# A nanobody against a formaldehyde-activating enzyme domain

The binder covers a mostly helical surface on a formaldehyde-activating enzyme domain-containing protein from Pseudomonadota. One helical stretch offers tyrosines, arginines, threonines and a histidine, another mixes aliphatic and charged side chains, and loops border both.

Target sequence: MQMYIGEGFAGNGVNAAHINIMIGPRDGVVGQAFAASLASPSQGHCPFIVVIKPNVAAKPMTLYVNKAEIRSELHGRATWGASQAAVAKAVAEALLANLFPPEAEDDWCIITANWVNIDCDDIDEVYRNNYRACTTALHAAMAKTPKRDQLTHALTQLSNPFFTPKA

Starting nanobody: QVQLQESGGGLVQAGGSLRLSCAASGSSESIFLTGWYRQAPGKLRELVAAIDDDDYEFYADSVKGRFTISRDNAKNTVYLQMNSLKAEDTAVYYCNAYFQLKKEGKLYWGQGTQVTVSS

This is the structural model for those sequences.
């Protein structure tokens, strides 16, 4: 398998977390995207490698791609601070739990694409939501969920944080 | 203090079934993901199955179709129904659970329960 893809969501409102991830070998399609994204920042979007603490990166090496342009000091602290910390914790715990194959520690990489709402107002809630969302996304990616029967069930209760069809 | 207690392990003949339980205690916070892992002698611990608080099920390829994970929120317990057991399923089975606590989430592990499948 060259690429695992996962999605996770947690929380409500302006402090909710929405995380998309790609996981795979450094010498494959995920590695190519990792390298390209790290080398090519754009206005308001500066991808960075996620750390548990300065000089201690999470493993597998994880690139954080912010989907929302950074617009304020608080938004920046929520993104570069709280959301990064949450992702770092989730990835490190997953590695230590052996969610990934053993070769993944040094030979795979992860790309997370995260949306932190510009109107977020509770950095601790952003941290908690991003941790839960990332943990869920990592498991979904490695287990290749949802399955067909889960899709069928979910269609009976279609919704997202911004829209629920009327019954 | 959060504690996880596995039960239901034992000796079973190949082709048989066992049901493992993972009961959580010591916290008023919600579990948002519970997983079953196993470690066979001389091997690394590996994911078997997981279930989240929306009942989204995750399975390793090696057990898909044979094992079923479920939860009972009233008892704060997650179950692993293991059918069509094979010798290679012999391992210590551990549960873990992610809790969303007020300040930060945490991952906790149980102590493990032995499953032995005889031919």
């Amino acid at each position: 398998m060259q690429m695992y893809i996962g999605e996770g969501f947690a929380g409500n409102g302006v402090n909710a977390a929405h995380i998309n991830i790609m996981i795979g070998p450094r010498d494959g399609v995920v590695g190519q995207a990792f390298a390209a994204s790290l080398a090519s920042p754009s206005q308001g979007h500066c991808p960075f490698i996620v750390v548990i603490k300065p000089n201690v990166a999470a493993k597998p090496m994880t690139l954080y791609v912010n989907k929302a342009e950074i617009r304020s000091e608080l938004h920046g602290r929520a993104t570069w601070g709280a959301s990064q910390a949450a992702v770092a914790k989730a990835v490190a715990e997953a590695l230590l739990a052996n969610l990934f194959p053993p070769e993944a520690e040094d030979d795979w990489c992860i790309i997370t694409a995260n949306w932190v709402n510009i109107d977020c107002d509770d950095i601790d809630e952003v941290y908690r939501n991003n941790y839960r969302a990332c943990t869920t996304a990592l498991h979904a990616a490695m287990a290749k969920t949802p399955k067909r029967d889960q899709l069928t069930h979910a269609l009976t209760q279609l919704s997202n944080p911004f829209f629920t069809p009327k019954a | 203090q959060v504690q996880l207690q596995e039960s239901g392990g034992g000796l079973v003949q190949a082709g048989g079934s066992l049901r493992l339980s993972c009961a959580a205690s010591g916290s008023s916070e919600s579990i948002f993901l519970t997983g079953w892992y196993r470690q066979a002698p001389g091997k690394l611990r590996e994911l078997v199955a997981a279930i989240d608080d929306d009942d989204y099920e995750f399975y390793a390829d090696s057990v898909k179709g044979r094992f079923t994970i479920s939860r009972d929120n009233a008892k704060n317990t997650v179950y692993l129904q293991m059918n069509s057991l094979k010798a290679e399923d012999t391992a210590v089975y551990y549960c873990n659970a992610y809790f969303q606590l007020k300040k930060e989430g945490k991952l906790y592990w149980g102590q493990g329960t032995q499953v032995t499948v005889s031919s």

Numbering is sequential along each chain, without an antibody scheme. All structures and binding outcomes here are computed predictions, not measurements.

At the start, binder F32 lies against target Y131, R132 and T135, binder Y98 against target Y131, T135 and H139, and binder F58 against target H139, A140, A143 and T145. Each mutant is made from the template, the best design so far, and all substitutions are in the binder.

## The central helix and the loop after it

With F to L at position 32, Y to E at 56, Y to H at 98 and E to D at 104, the binder is expected to bind far less tightly. No reliable pose emerges. Positions 32 and 98 both change over target Y131 and T135, and position 56 gives up its ring beside target T145 and Q150, so lost packing is plausible, though no single substitution can be blamed.

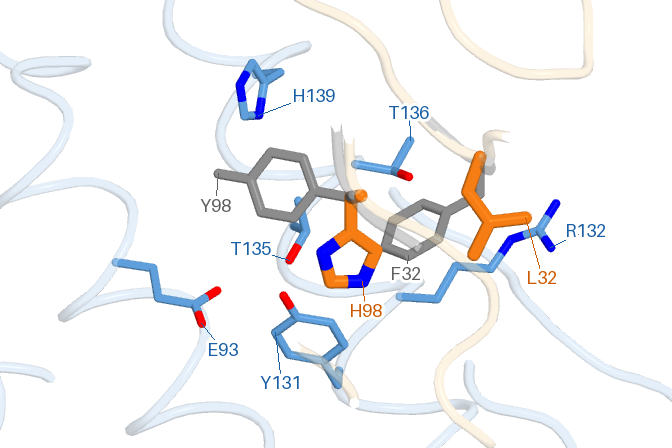
Y to H at position 98 and F to L at 32, overlaid on the template's pose, with old side chains gray, new ones orange and target residues, including Y131, R132, T135 and H139, blue. Throughout, dashed lines are the polar contacts of just the one model drawn; the discussion ignores those that don't recur across predictions.

Under D to A at position 52 and L to D at 101, predicted binding is better, and this mutant becomes the template. Position 52 loses a faint contact with target T136, while 101 still only grazes target R128. The benefit may be indirect, since binder Q100 gains packing against target Y131, and binder K102 against target R128.

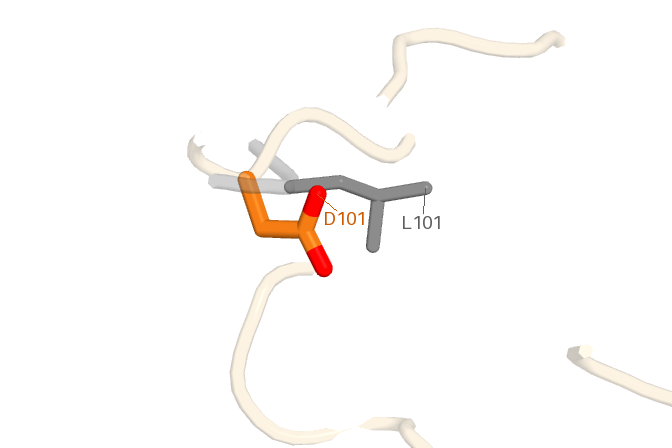
L to D at position 101, with no target residue near enough to draw.

Once F to Y at position 32 and Y to S at 56 are introduced, the nanobody is predicted to become a much weaker binder. Y32 keeps target R132 but loses Y131 and T135, perhaps because its hydroxyl displaces the ring. The small S56 only brushes target Q150, where tyrosine covers T145, P146 and Q150. Either loss could matter.

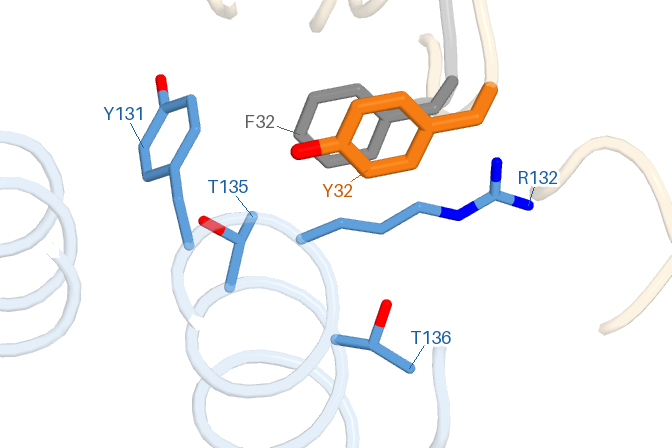
F to Y at position 32, with target Y131, R132, T135 and T136.

With Y to H at position 56 and L to P at 107, much looser binding is expected. H56 retains only a glancing contact with target Q150. P107 still meets target E93, but the packing gained by binder Q100 and K102 disappears, possibly because proline constrains the CDR3 backbone.

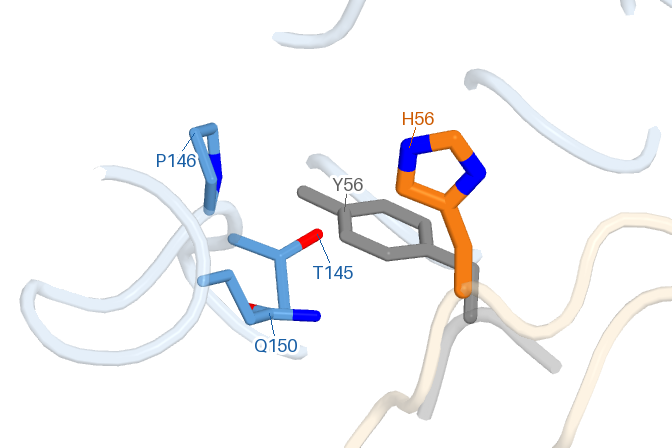
Y to H at position 56, with target T145, P146 and Q150.

Under A to N at position 52 and Y to M at 59, modelled binding improves, and both substitutions are carried forward. Position 52 has no stable target contact before or after. M59 skims target A143, as tyrosine does, and also K147. Such light contacts do not explain the gain.

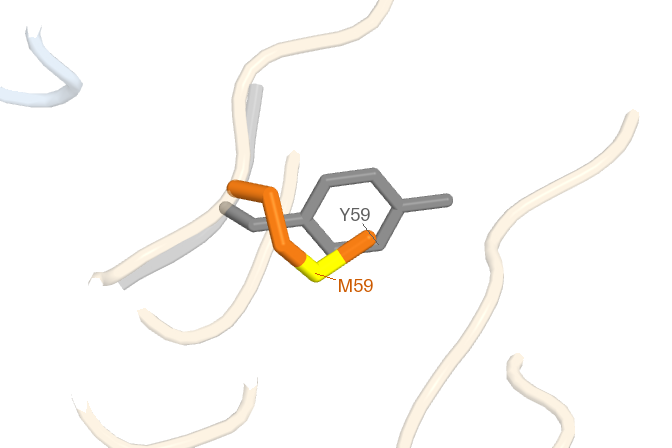
Y to M at position 59, with no target residue within drawing range.

Once Y to F at position 56 and Y to V at 98 are introduced, predicted affinity falls steeply. F56 keeps target T145 and Q150 and adds P146, whereas V98 meets target Y131 instead of T135 and H139. Binder R45 also loses its backbone hydrogen bond to target N98, and binder D61 its salt bridge to target K144. Valine's short reach is the likelier cause, but it is not tested alone.

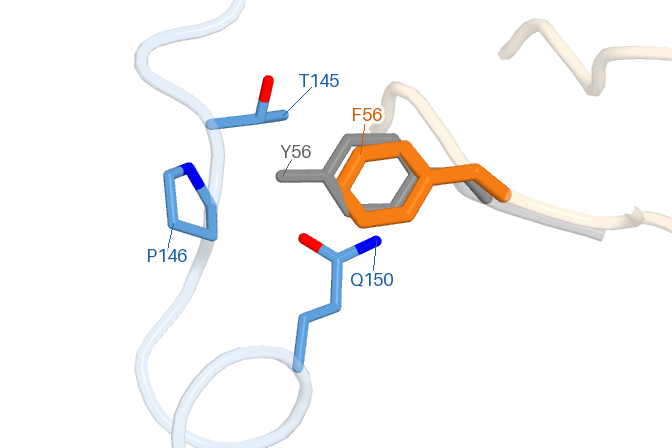
Y to F at position 56, with target T145, P146 and Q150.

## CDR3 and the target's arginines

With E to T at position 57 and K to Q at 102, the binder is expected to bind about as tightly, and the template stands. T57 keeps the backbone hydrogen bond to target Q150 and bonds through its side chain too. Position 102 trades packing on target R128 for a backbone bond to target K89, which binder G105 gives up. Binder D101 gains a salt bridge to target R128, while binder Q100 shifts from target Y131 to N129 and R132. These exchanges appear to cancel.

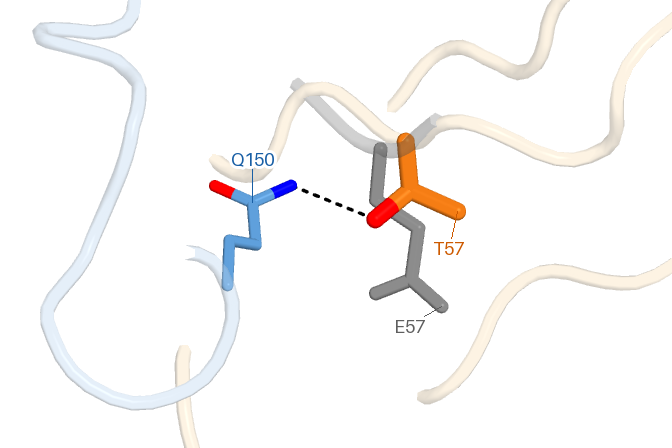
E to T at position 57, with target Q150.

Under L to M at position 33, Q to E at 100, K to L at 103 and E to D at 104, computed binding is better, and all four enter the template. M33 keeps target H139 and extends to T135. E100 leaves target R128 and Y131 to lie along R132 and form a salt bridge with it. L103 settles on target Y127, where lysine has no lasting contact, and position 104 remains unengaged. The backbone bond to target K89 passes from binder G105 to K102, and binder L107 gains target L96. Charge pairing and added hydrophobic contact probably help, but their shares cannot be separated.

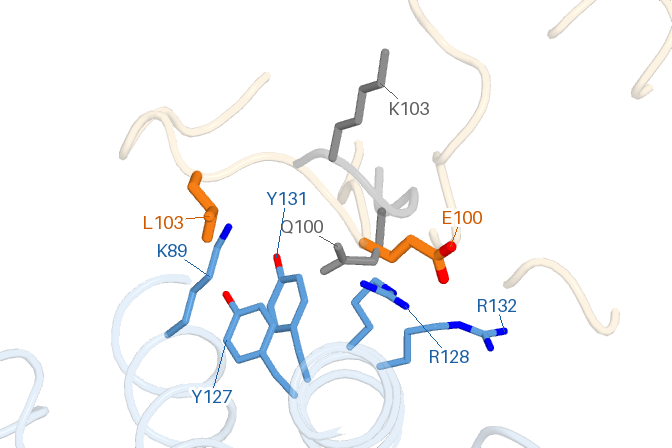
Q to E at position 100 and K to L at 103, with target K89, Y127, R128, Y131 and R132.

Once F to K at position 32 and F to Y at 99 are introduced, the design becomes a far weaker binder in the prediction, with no dependable placement. The template's F99 hardly reaches target Y131, so suspicion falls more on position 32, where lysine would replace a well-packed ring with a positive charge beside target R132.

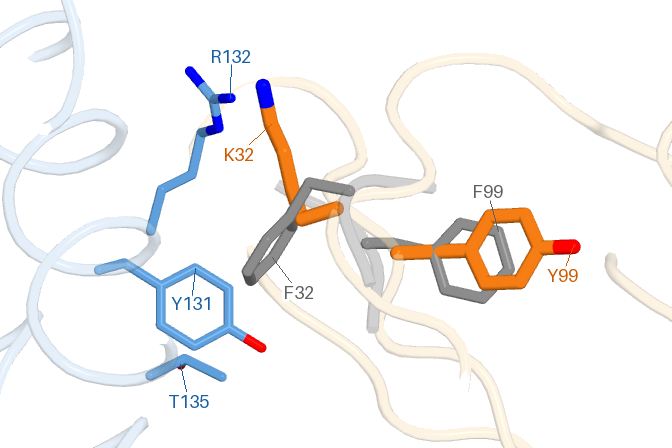
F to K at position 32 and F to Y at 99, overlaid on the template's pose, with target Y131, R132 and T135.

## CDR3 across the two helices

With F to M at position 99 and K to R at 106, the binder is expected to bind less tightly. M99 stays at the fringe of target Y131, and R106 gains only a faint touch on target E93. Binder K102 loses its bond to target K89, and binder L107 leaves target E93 and L96, suggesting that peripheral residues help position the loop.

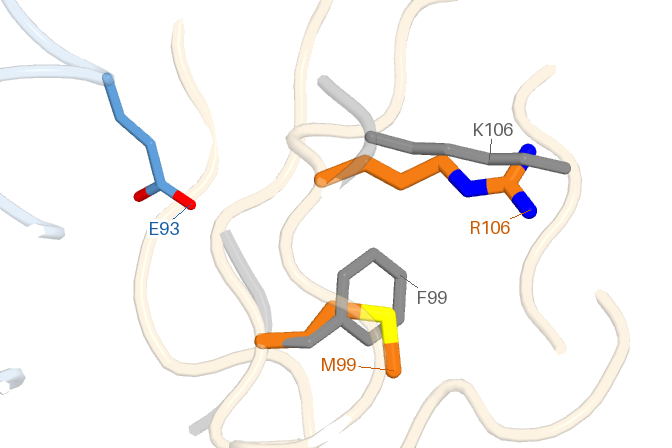
F to M at position 99 and K to R at 106, with target E93.

Under E to G at position 57 and Y to F at 98, predicted binding is essentially unaffected, and neither is kept. Glycine preserves the backbone bond to target Q150, which needs no side chain. The template's Y98 rests on target E93, T135 and H139, and F98 exchanges T135 for A97. In this pairing, the hydroxyl looks dispensable.

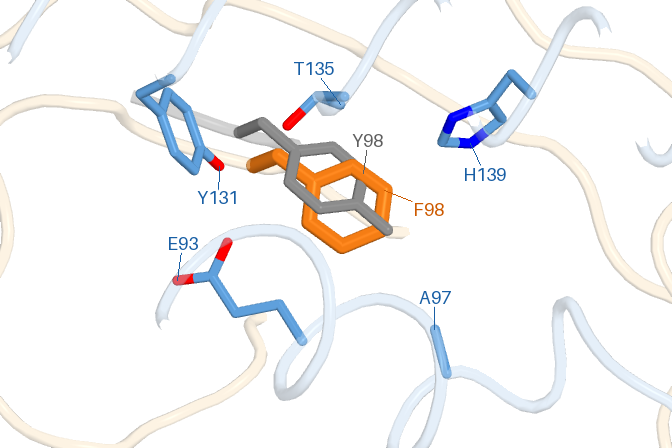
Y to F at position 98, with target E93, A97, Y131, T135 and H139.

Once Y to H at position 98 and K to G at 102 are introduced, modelled binding weakens. The smaller, more polar H98 holds target T135 but loses E93 and H139. G102 no longer bonds to target K89, and binder L107 slips off target L96, perhaps because glycine loosens the loop.

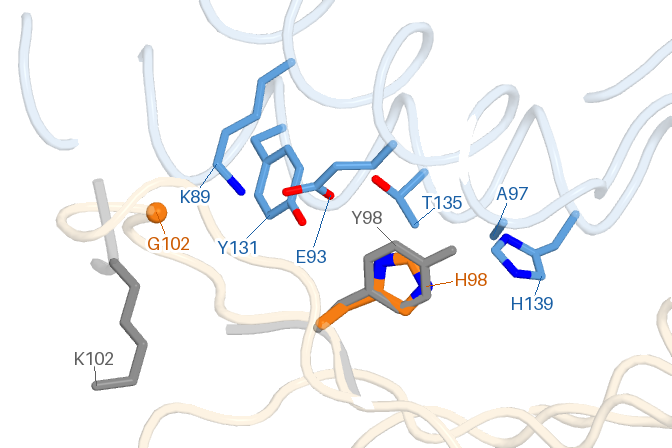
Y to H at position 98 and K to G at 102, with target residues including K89, E93, T135 and H139.

With M to S at position 33, Y to F at 98, F to I at 99 and L to W at 107, the binder is expected to bind far less tightly. Its placement is too uncertain to read contacts from. Serine may fall short of target T135 and H139, and tryptophan may crowd target E93 and L96. F98, tolerated earlier, is a less likely cause.

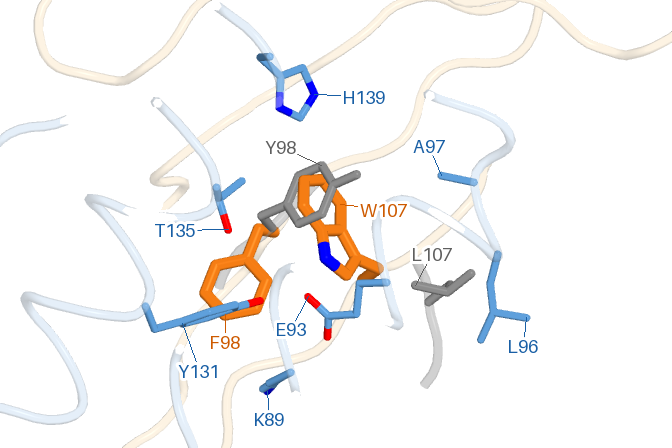
L to W at position 107 and Y to F at 98, overlaid on the template's pose, with target residues including E93, L96 and H139.

Under Y to F at position 98, F to Y at 99, L to R at 103 and K to R at 106, computed binding is worse. F98 keeps tyrosine's partners and adds target A97, Y99 takes over the backbone bond to target K89, and position 106 stays unengaged. R103 loses leucine's contact with target Y127, and binder F32 leaves target Y131. Reduced packing on these tyrosines may explain the decline.

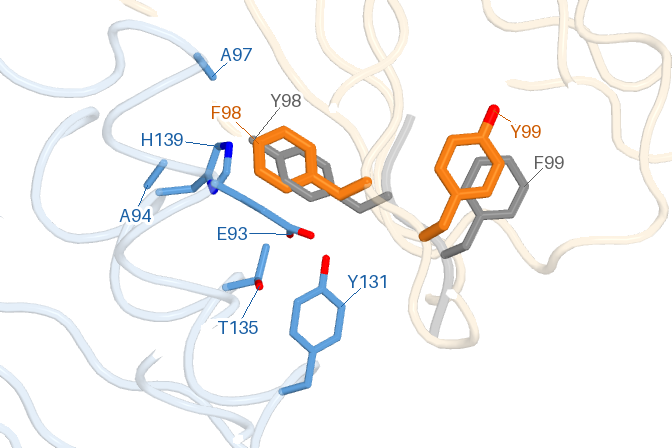
Y to F at position 98 and F to Y at 99, with target residues including E93, A97, Y131 and H139.

## The helix face from target R128 to A140

Once E to W at position 100 and L to M at 107 are introduced, the nanobody is predicted to become a weaker binder. W100 spreads over target R128, Y131 and R132 but cannot form a salt bridge. M107 keeps target E93 and swaps L96 for A97, and binder K102 loses its bond to target K89. New contacts, including a salt bridge from binder D54 to target R132, apparently do not compensate.

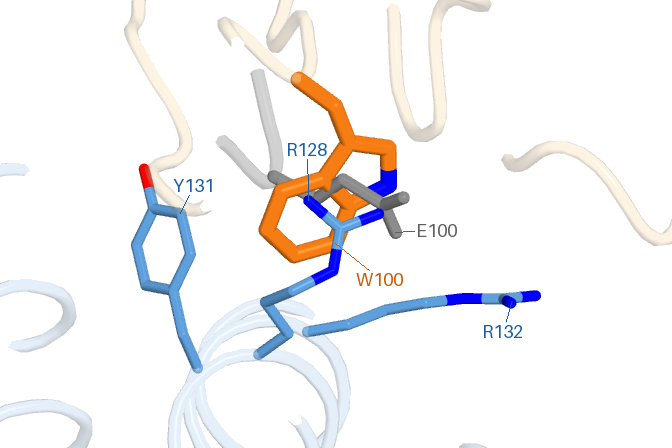
E to W at position 100, with target R128, Y131 and R132.

With A to V at position 50, F to L at 58, Y to Q at 98 and E to D at 100, much weaker binding is expected, and no trustworthy pose results. Both 58 and 98 lose rings that rest on target H139. Valine adds bulk near that histidine, and the shorter aspartate may reach target R132 poorly. Any of these could contribute.

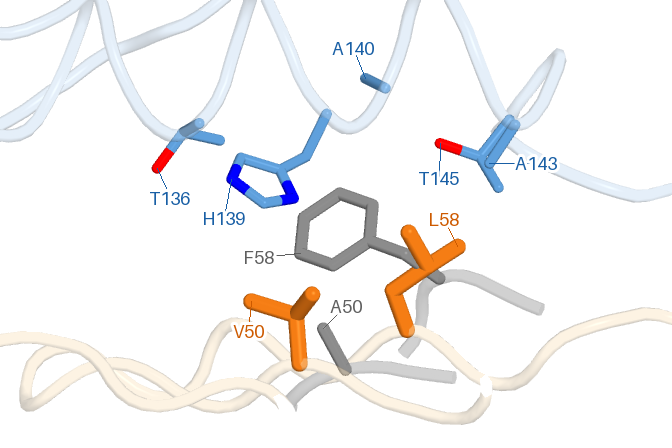
F to L at position 58 and A to V at 50, overlaid on the template's pose, with target T136, H139, A140, A143 and T145.

Under F to Y at position 32, Y to M at 98, E to F at 100 and K to D at 102, predicted binding is worse. Y32 gains hydrogen bonds to target T136 and the R132 backbone but leaves Y131, and M98 loses target T135. F100 exchanges the salt bridge for packing on target R128 and Y131, while D102 puts a negative charge near target E93. The poorer charge match may outweigh the new bonds.

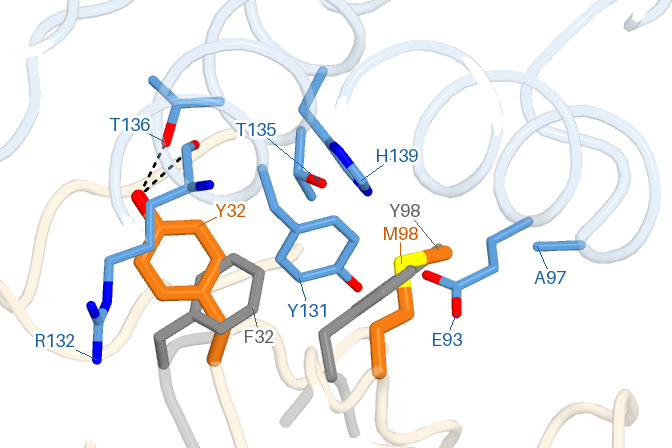
Y to M at position 98 and F to Y at 32, with target residues including E93, R132, T135, T136 and H139.

## The whole interface

The best design carries M33, N52, M59, E100, D101, L103 and D104, and is predicted to bind far better than the starting nanobody.

Final sequence: QVQLQESGGGLVQAGGSLRLSCAASGSSESIFMTGWYRQAPGKLRELVAAINDDDYEFMADSVKGRFTISRDNAKNTVYLQMNSLKAEDTAVYYCNAYFEDKLDGKLYWGQGTQVTVSS

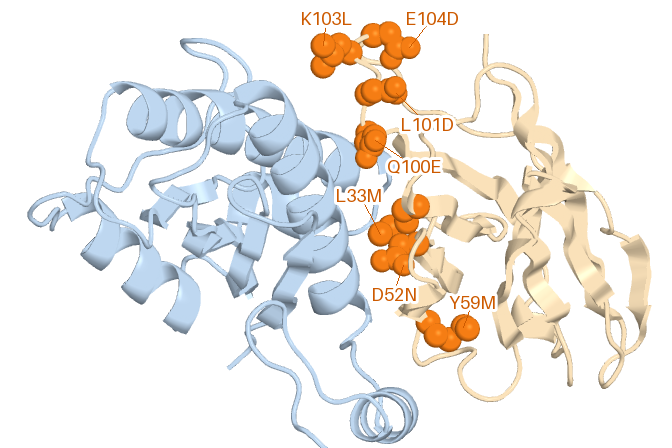
The final complex, target pale blue and binder pale orange, with side chains that differ from the start as orange spheres.

The predictions favor aromatic cover of the target's central helix: binder F32 on target Y131, R132 and T135, binder F58 around target H139 and A140, and tyrosine or phenylalanine at binder position 98, spanning target E93 and H139. As a group, they also favor methionine at 33 against target T135 and H139, glutamate at 100 paired with target R132, and leucine at 103 on target Y127.

Around this core, the best model has binder L107 on target E93 and L96, binder Y37 and W109 on target A97, and salt bridges from binder D53 to target R132 and binder D61 to target K144 and K147. Binder position 57 bonds through its backbone and appears permissive.

The predictions disfavor replacing F32, small or non-aromatic residues at 98, and unpartnered charges such as an acid at 102 beside target E93. Every mutant that replaces Y56, E100 or L107 also fares worse, although Y56 is not among the final model's main contacts. Because substitutions always come in groups, these preferences remain inferences, and they point to a binder that keeps its rings on the helix, matches the target's charges and preserves the shape of CDR3.